The target is the IS66 family insertion sequence element accessory protein TnpB from a Clostridiaceae bacterium.

Target sequence: MLNLNSEQKIFLAKGVTDLRKSITSLSILVAQEFELDPHDRNVYVFCNRRRNRIKILQYDHNGFILYLKALDQGKFIWPKENESDLLEVTNKELGWLLHGLSLVEKRSETGEKKYYSY

Starting binder: QRDPRGDYWLVIVYYLDDQGEPQAEIRFSGDRIDAERFRELLRSPTSPQAFLDAAERAFDEIIEERRRRRRRR

Predicted starting complex, target first:
Amino acid sequence: MLNLNSEQKIFLAKGVTDLRKSITSLSILVAQEFELDPHDRNVYVFCNRRRNRIKILQYDHNGFILYLKALDQGKFIWPKENESDLLEVTNKELGWLLHGLSLVEKRSETGEKKYYSY
Amino acid sequence: QRDPRGDYWLVIVYYLDDQGEPQAEIRFSGDRIDAERFRELLRSPTSPQAFLDAAERAFDEIIEERRRRRRRR
């Protein structure tokens, strides 16, 4: 399970990431492309071109934790590339993404909840 | 709540132990049959790095096998 508290942030890497990258390569990507510290304990989430796999990277005290999730059907609805490389999301919003929901549609819904309609 | 059989995870923890040696811990999350298959595919790693590479390959094979099964339905 993800190791989150109120101090950690969750960042989605917009667009396509080559998920052949492992822990070391993804941490270098965080440092070089995002200009952030991969040891800052924040959560970095990456999605592949096919939108059927994600990797989640987090440094936790004395090591890295890498989470891989793969879909055997369907696709993740992932934010497109634009001027900024990262999209900060809440823990609840990450949950929506992991269940295949659209952040754009869910964020535009004011006060409505549709979890049970899945 | 989603059926766990539809949600597959591989969790990798890579760290240095008290002796400064690299260690890898891996947890597969999926149905029981696929978990047993995963362990069979991951047999006999030679190093922590080889272990991580083998784990990702085994995970990919399990996912592809599931995709083939669903297409036949």

All structures and binding effects here come from a computer model's assessment of the interface, not from experiments.

## Mutant 1: V11I and E56D

What happens with V11I in the binder's first strand and E56D in its second helix?

Prediction: The modelled interface deteriorates. Binder Val11 originally rests against target Tyr67, while Glu56 forms a salt bridge with target Lys55 and packs against Leu68. The shorter aspartate may reach Lys55 poorly, but the mutant cannot be placed reliably, and neither swap is tested alone.

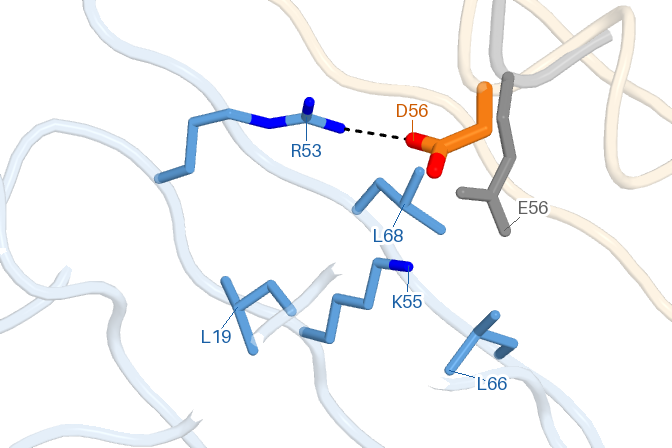
E56D near target Arg53, Lys55 and Leu68, with the old side chain gray, the new one orange and target residues blue. These views use one predicted model apiece and draw its polar contacts as dashes; the description keeps to bonds found in a majority of the models.

## Mutant 2: Y14L and R67N

How does the starting binder respond to Y14L in the first strand and R67N in the second helix?

Prediction: It is predicted to bind more weakly. Binder Leu14 keeps tyrosine's contact with target Ile23 and its backbone hydrogen bond to Phe64. Binder Asn67 removes a like charge near target Arg50 but only grazes Asp72, which arginine packed against. Either smaller side chain could be responsible.

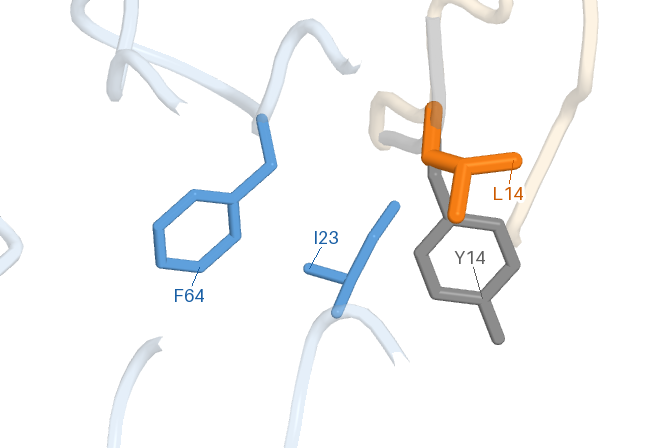
Y14L beside target Ile23 and Phe64.

## Mutant 3: L16M

Does L16M, in the first strand, matter?

Prediction: The score is essentially unchanged. Both hydrophobic side chains merely brush target Asn62, and the starting binder stays in place.

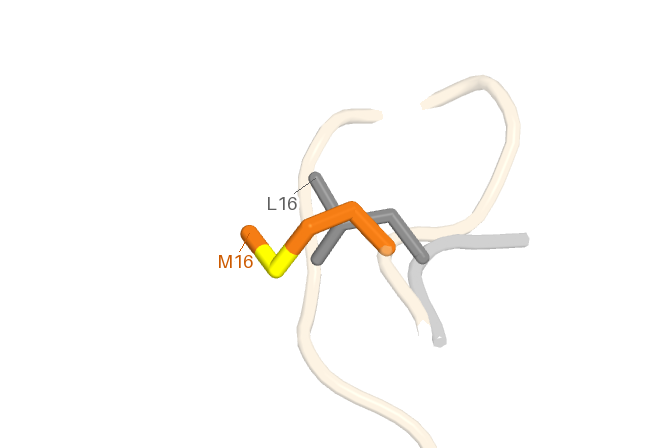
L16M, with no target residue close enough to draw.

## Mutant 4: E56R and F59Y

What do E56R and F59Y do together in the second helix?

Prediction: They are predicted to impair binding severely. Arginine replaces the acidic partner of target Lys55, and tyrosine adds a hydroxyl where binder Phe59 lay against target Leu68 and Ala70. Repulsion or a buried polar group could hurt, but the binder's placement is too uncertain to tell.

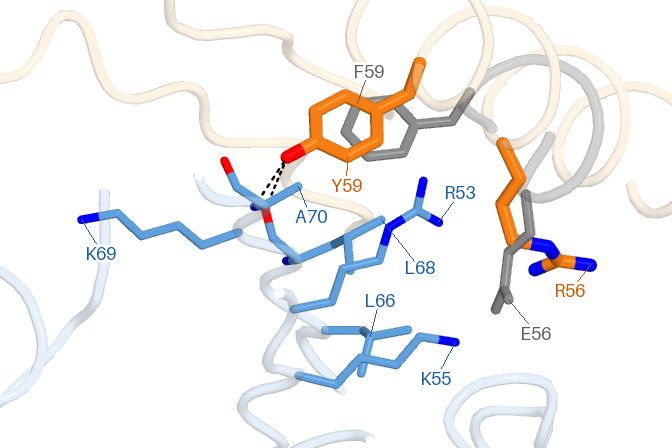
E56R and F59Y near target Lys55, Leu68 and Ala70.

## Mutant 5: F59L

What about F59L on its own?

Prediction: This mutant is inferior by the score. Leucine only skims target Arg53, Leu68 and Ala70, suggesting that it is too small to replace the ring. Binder Ile63 and Arg67 also lose their packing against the target, although binder Gly6 gains a backbone hydrogen bond to target Asp72.

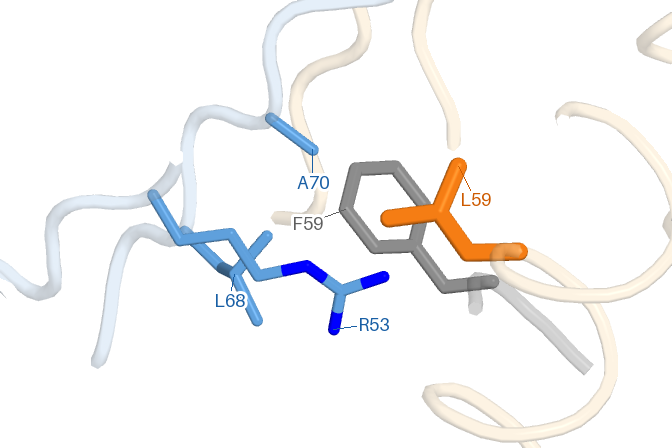
F59L facing target Arg53, Leu68 and Ala70.

## Mutant 6: L16P and S44G

How does L16P in the first strand fare alongside S44G in a loop?

Prediction: The modelled interface improves, making this the best design so far. Binder Pro16 settles against target Asn62, which leucine hardly reached, while position 44 has no lasting target contact before or after. Proline may steady the strand and glycine may ease the loop, but their contributions cannot be separated.

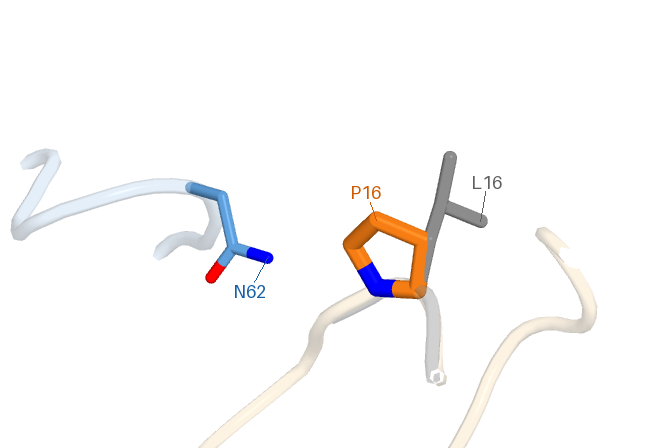
L16P next to target Asn62.

## Mutant 7: Y15K and E56P

What follows from adding Y15K in the first strand and E56P in the second helix?

Prediction: Weaker binding is expected, so both are dropped. Binder Lys15 lies closer against target Asn62 than tyrosine did. Pro56 still touches target Leu68 but gives up the Lys55 salt bridge and may distort the helix. Binder Trp9 and Tyr14 also lose packing, and neither swap can be singled out.

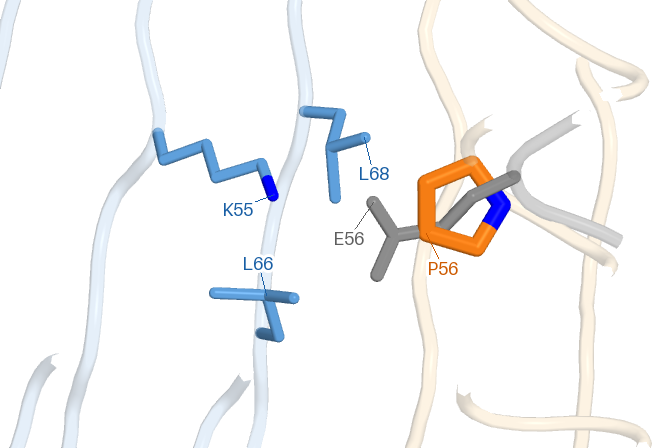
E56P near target Lys55, Leu66 and Leu68.

## Mutant 8: L10F

What does L10F do in the first strand?

Prediction: The modelled interface deteriorates sharply. Binder Leu10 packs against target Leu68 and shares a backbone hydrogen bond with it; phenylalanine loses both and meets Lys69 instead. The binder shifts, taking Ile12 and Val13 off target Leu66 and Ile65. The ring is probably too bulky for these paired strands.

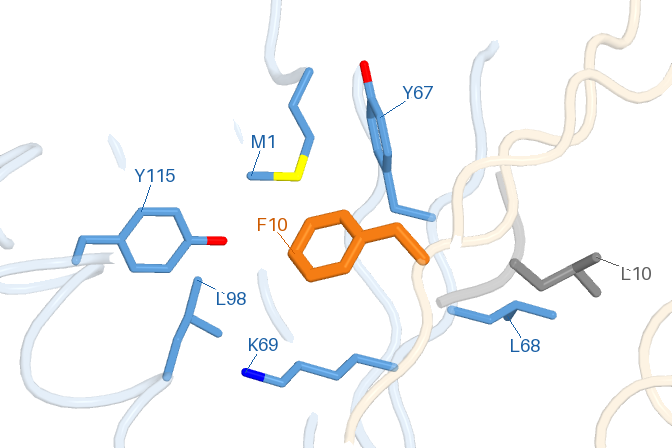
L10F among target Tyr67, Leu68 and Lys69.

## Mutant 9: E56K

What is the effect of E56K alone?

Prediction: It is predicted to impair binding. The salt bridge to target Lys55 becomes a meeting of positive charges, and packing against target Leu68 is lost. A new salt bridge between binder Asp3 and target Lys69 does not compensate. Every mutant replacing Glu56 has fared worse, suggesting that both its charge and its reach matter.

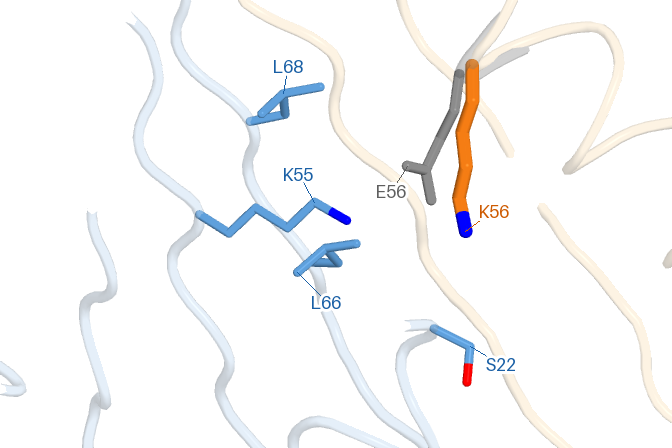
E56K near target Ser22, Lys55 and Leu68.

## Mutant 10: R2H

Does R2H, in the binder's opening loop, make a difference?

Prediction: Computed binding stays about level, and the swap is not kept. Neither side chain holds a steady target contact. Binder Pro16 loses its packing against target Asn62, with little apparent cost.

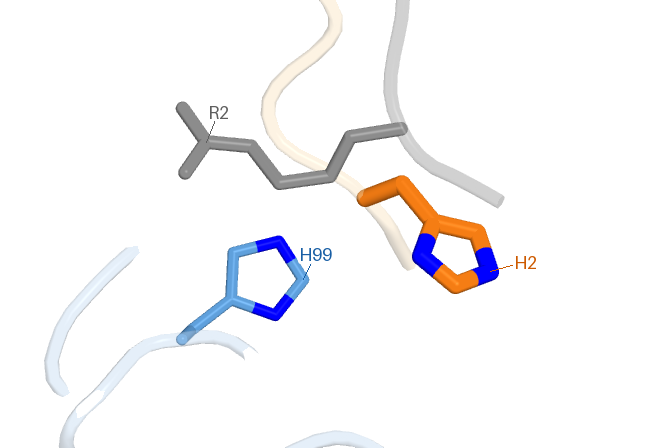
R2H with target His99.

## Mutant 11: R27P

How does R27P play out in the loop after the second strand?

Prediction: The mutant is superior by the score and becomes the best design so far. Neither residue steadily touches the target, so proline may act by stiffening the loop. Binder Tyr8 and Phe59 gain packing against target Asp72 and Lys69, respectively, and binder Arg70 hydrogen-bonds to the Asp72 backbone. Binder Trp9 loses some hydrophobic contacts.

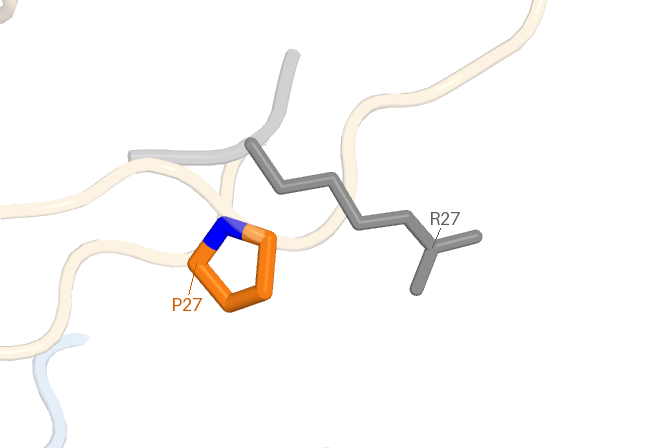
R27P, with the old binder laid onto the new pose and no target residue near enough to draw.

## Mutant 12: D3L

What comes of D3L in the opening loop?

Prediction: Binding is predicted to weaken, so Asp3 stays. Neither residue has a stable target contact here. Binder Arg70 loses its hydrogen bond to the backbone of target Asp72, but the contacts do not show why.

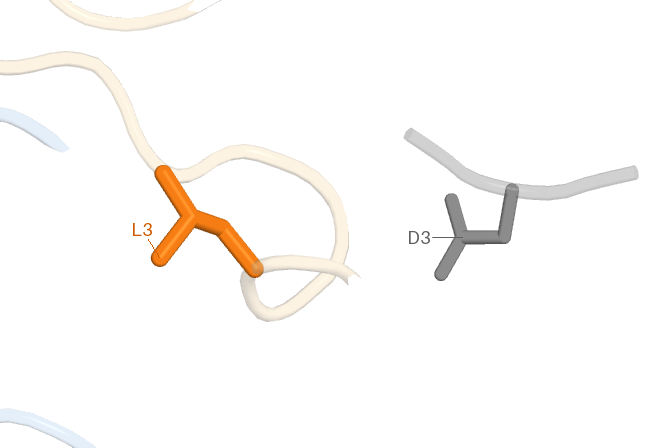
D3L, with the old binder laid onto the new pose and no target residue in drawing range.

## Mutant 13: V13D

What happens when V13D puts a charge in the first strand?

Prediction: The binder is predicted to bind more tightly, and this is now the best design so far. Aspartate, like valine, only grazes target Phe64 and Ile65, so local contacts do not explain the gain. The effect may be indirect: binder Glu25 now packs against Ser117 in the target's C-terminal tail, although Arg70 loses its hydrogen bond to target Asp72.

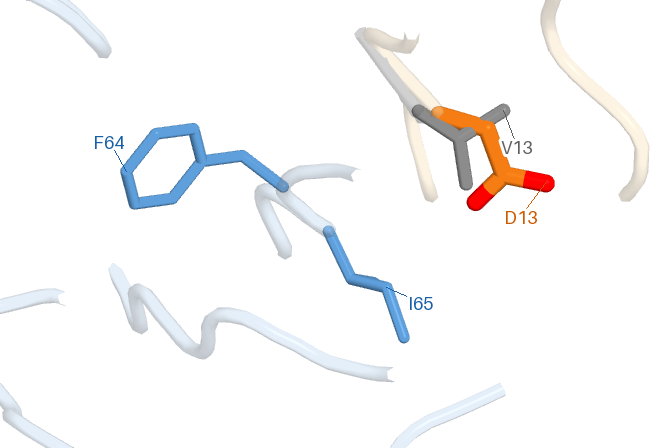
V13D by target Phe64 and Ile65, with the old binder laid onto the new pose.

## Mutant 14: D3L and D7Q

How does this design take D3L and D7Q, both in the opening loop?

Prediction: It is markedly inferior by the score. Both binder aspartates form salt bridges with target Lys69 in the best design so far. Gln7 offers a neutral hydrogen bond instead, and Leu3 just brushes target His99 and Gly100. The binder shifts, separating Glu25 from target Ser117, breaking Ile26's backbone hydrogen bond to target Tyr116 and undoing Arg32's salt bridge to target Asp72.

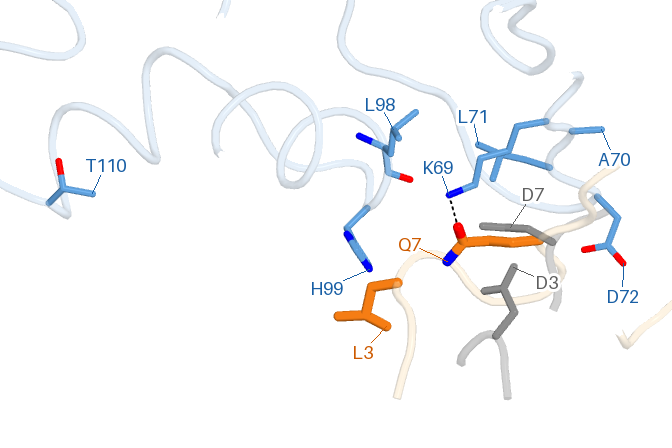
D3L and D7Q near target Lys69, Leu71 and His99.

## Mutant 15: D3L

And what if D3L is made in that design while Asp7 stays?

Prediction: Much weaker binding is expected, and the swap is dropped. Leucine gives up the salt bridge to target Lys69 and finds no steady partner. The binder again shifts, with the same losses at Glu25, Ile26 and Arg32, so D7Q is not needed for that disruption. The penalty exceeds that in mutant 12, plausibly because Asp3 now helps anchor the binder.

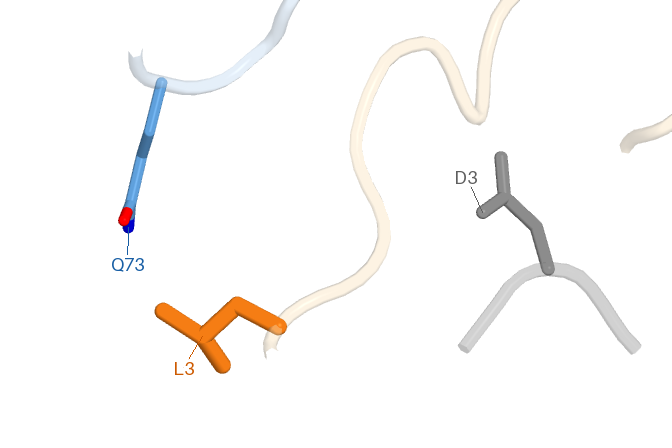
D3L with target Gln73, the old binder laid onto the new pose.

## Mutant 16: R39E

What does the charge reversal R39E do in the first helix?

Prediction: The modelled interface holds roughly steady, and the swap is not adopted. Binder Arg39 packs against target Tyr116, which glutamate scarcely touches. A new hydrogen bond from binder Asp7 to the backbone of target Asp72 may offset the loss.

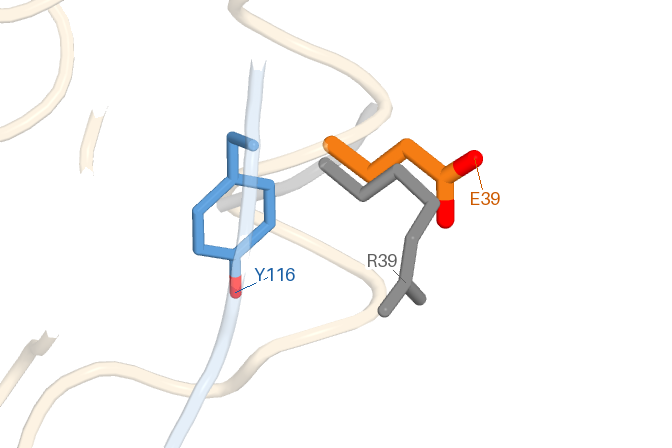
R39E beside target Tyr116.

## What the predictions favor

The best design overall is mutant 13, carrying V13D, L16P, R27P and S44G. It is far superior to the start by the score, and its interface is confidently modelled.

Final binder: QRDPRGDYWLVIDYYPDDQGEPQAEIPFSGDRIDAERFRELLRGPTSPQAFLDAAERAFDEIIEERRRRRRRR

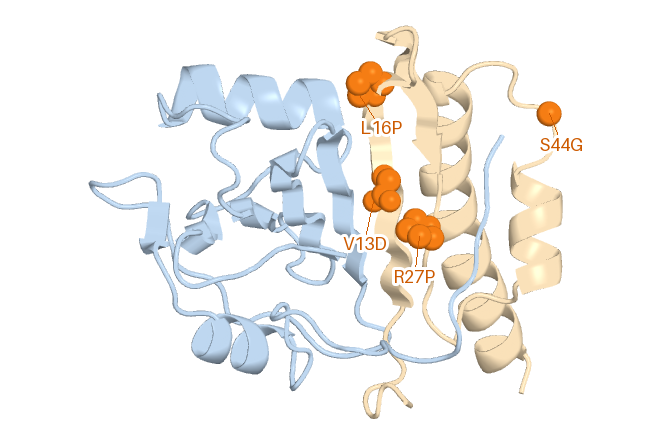
The final complex, with the target pale blue, the binder pale orange and side chains that differ from the start as orange spheres.

The predictions favor a binder strand whose Tyr8, Leu10, Ile12 and Tyr14 pair through their backbones with target Ala70, Leu68, Leu66 and Phe64. Hydrophobic side chains suit this region, and size matters: leucine is preferred to phenylalanine at binder position 10, and the reverse at 59.

They also favor matched charges: binder Glu56 opposite target Lys55, Asp3 and Asp7 opposite Lys69, Asp60 opposite Arg53, and Arg32 and Arg70 opposite Asp72. The target's tail adds a further surface, with Tyr116 meeting binder Ile26, Phe38, Leu42 and Phe51. Several of these contacts are never tested individually.

Away from the main contacts, the model prefers binder Pro27, Asp13, and Pro16 together with Gly44, possibly through indirect effects. It argues against a positive charge at 56, extra bulk at 10, a smaller side chain at 59, and trading the acid at 3 for leucine.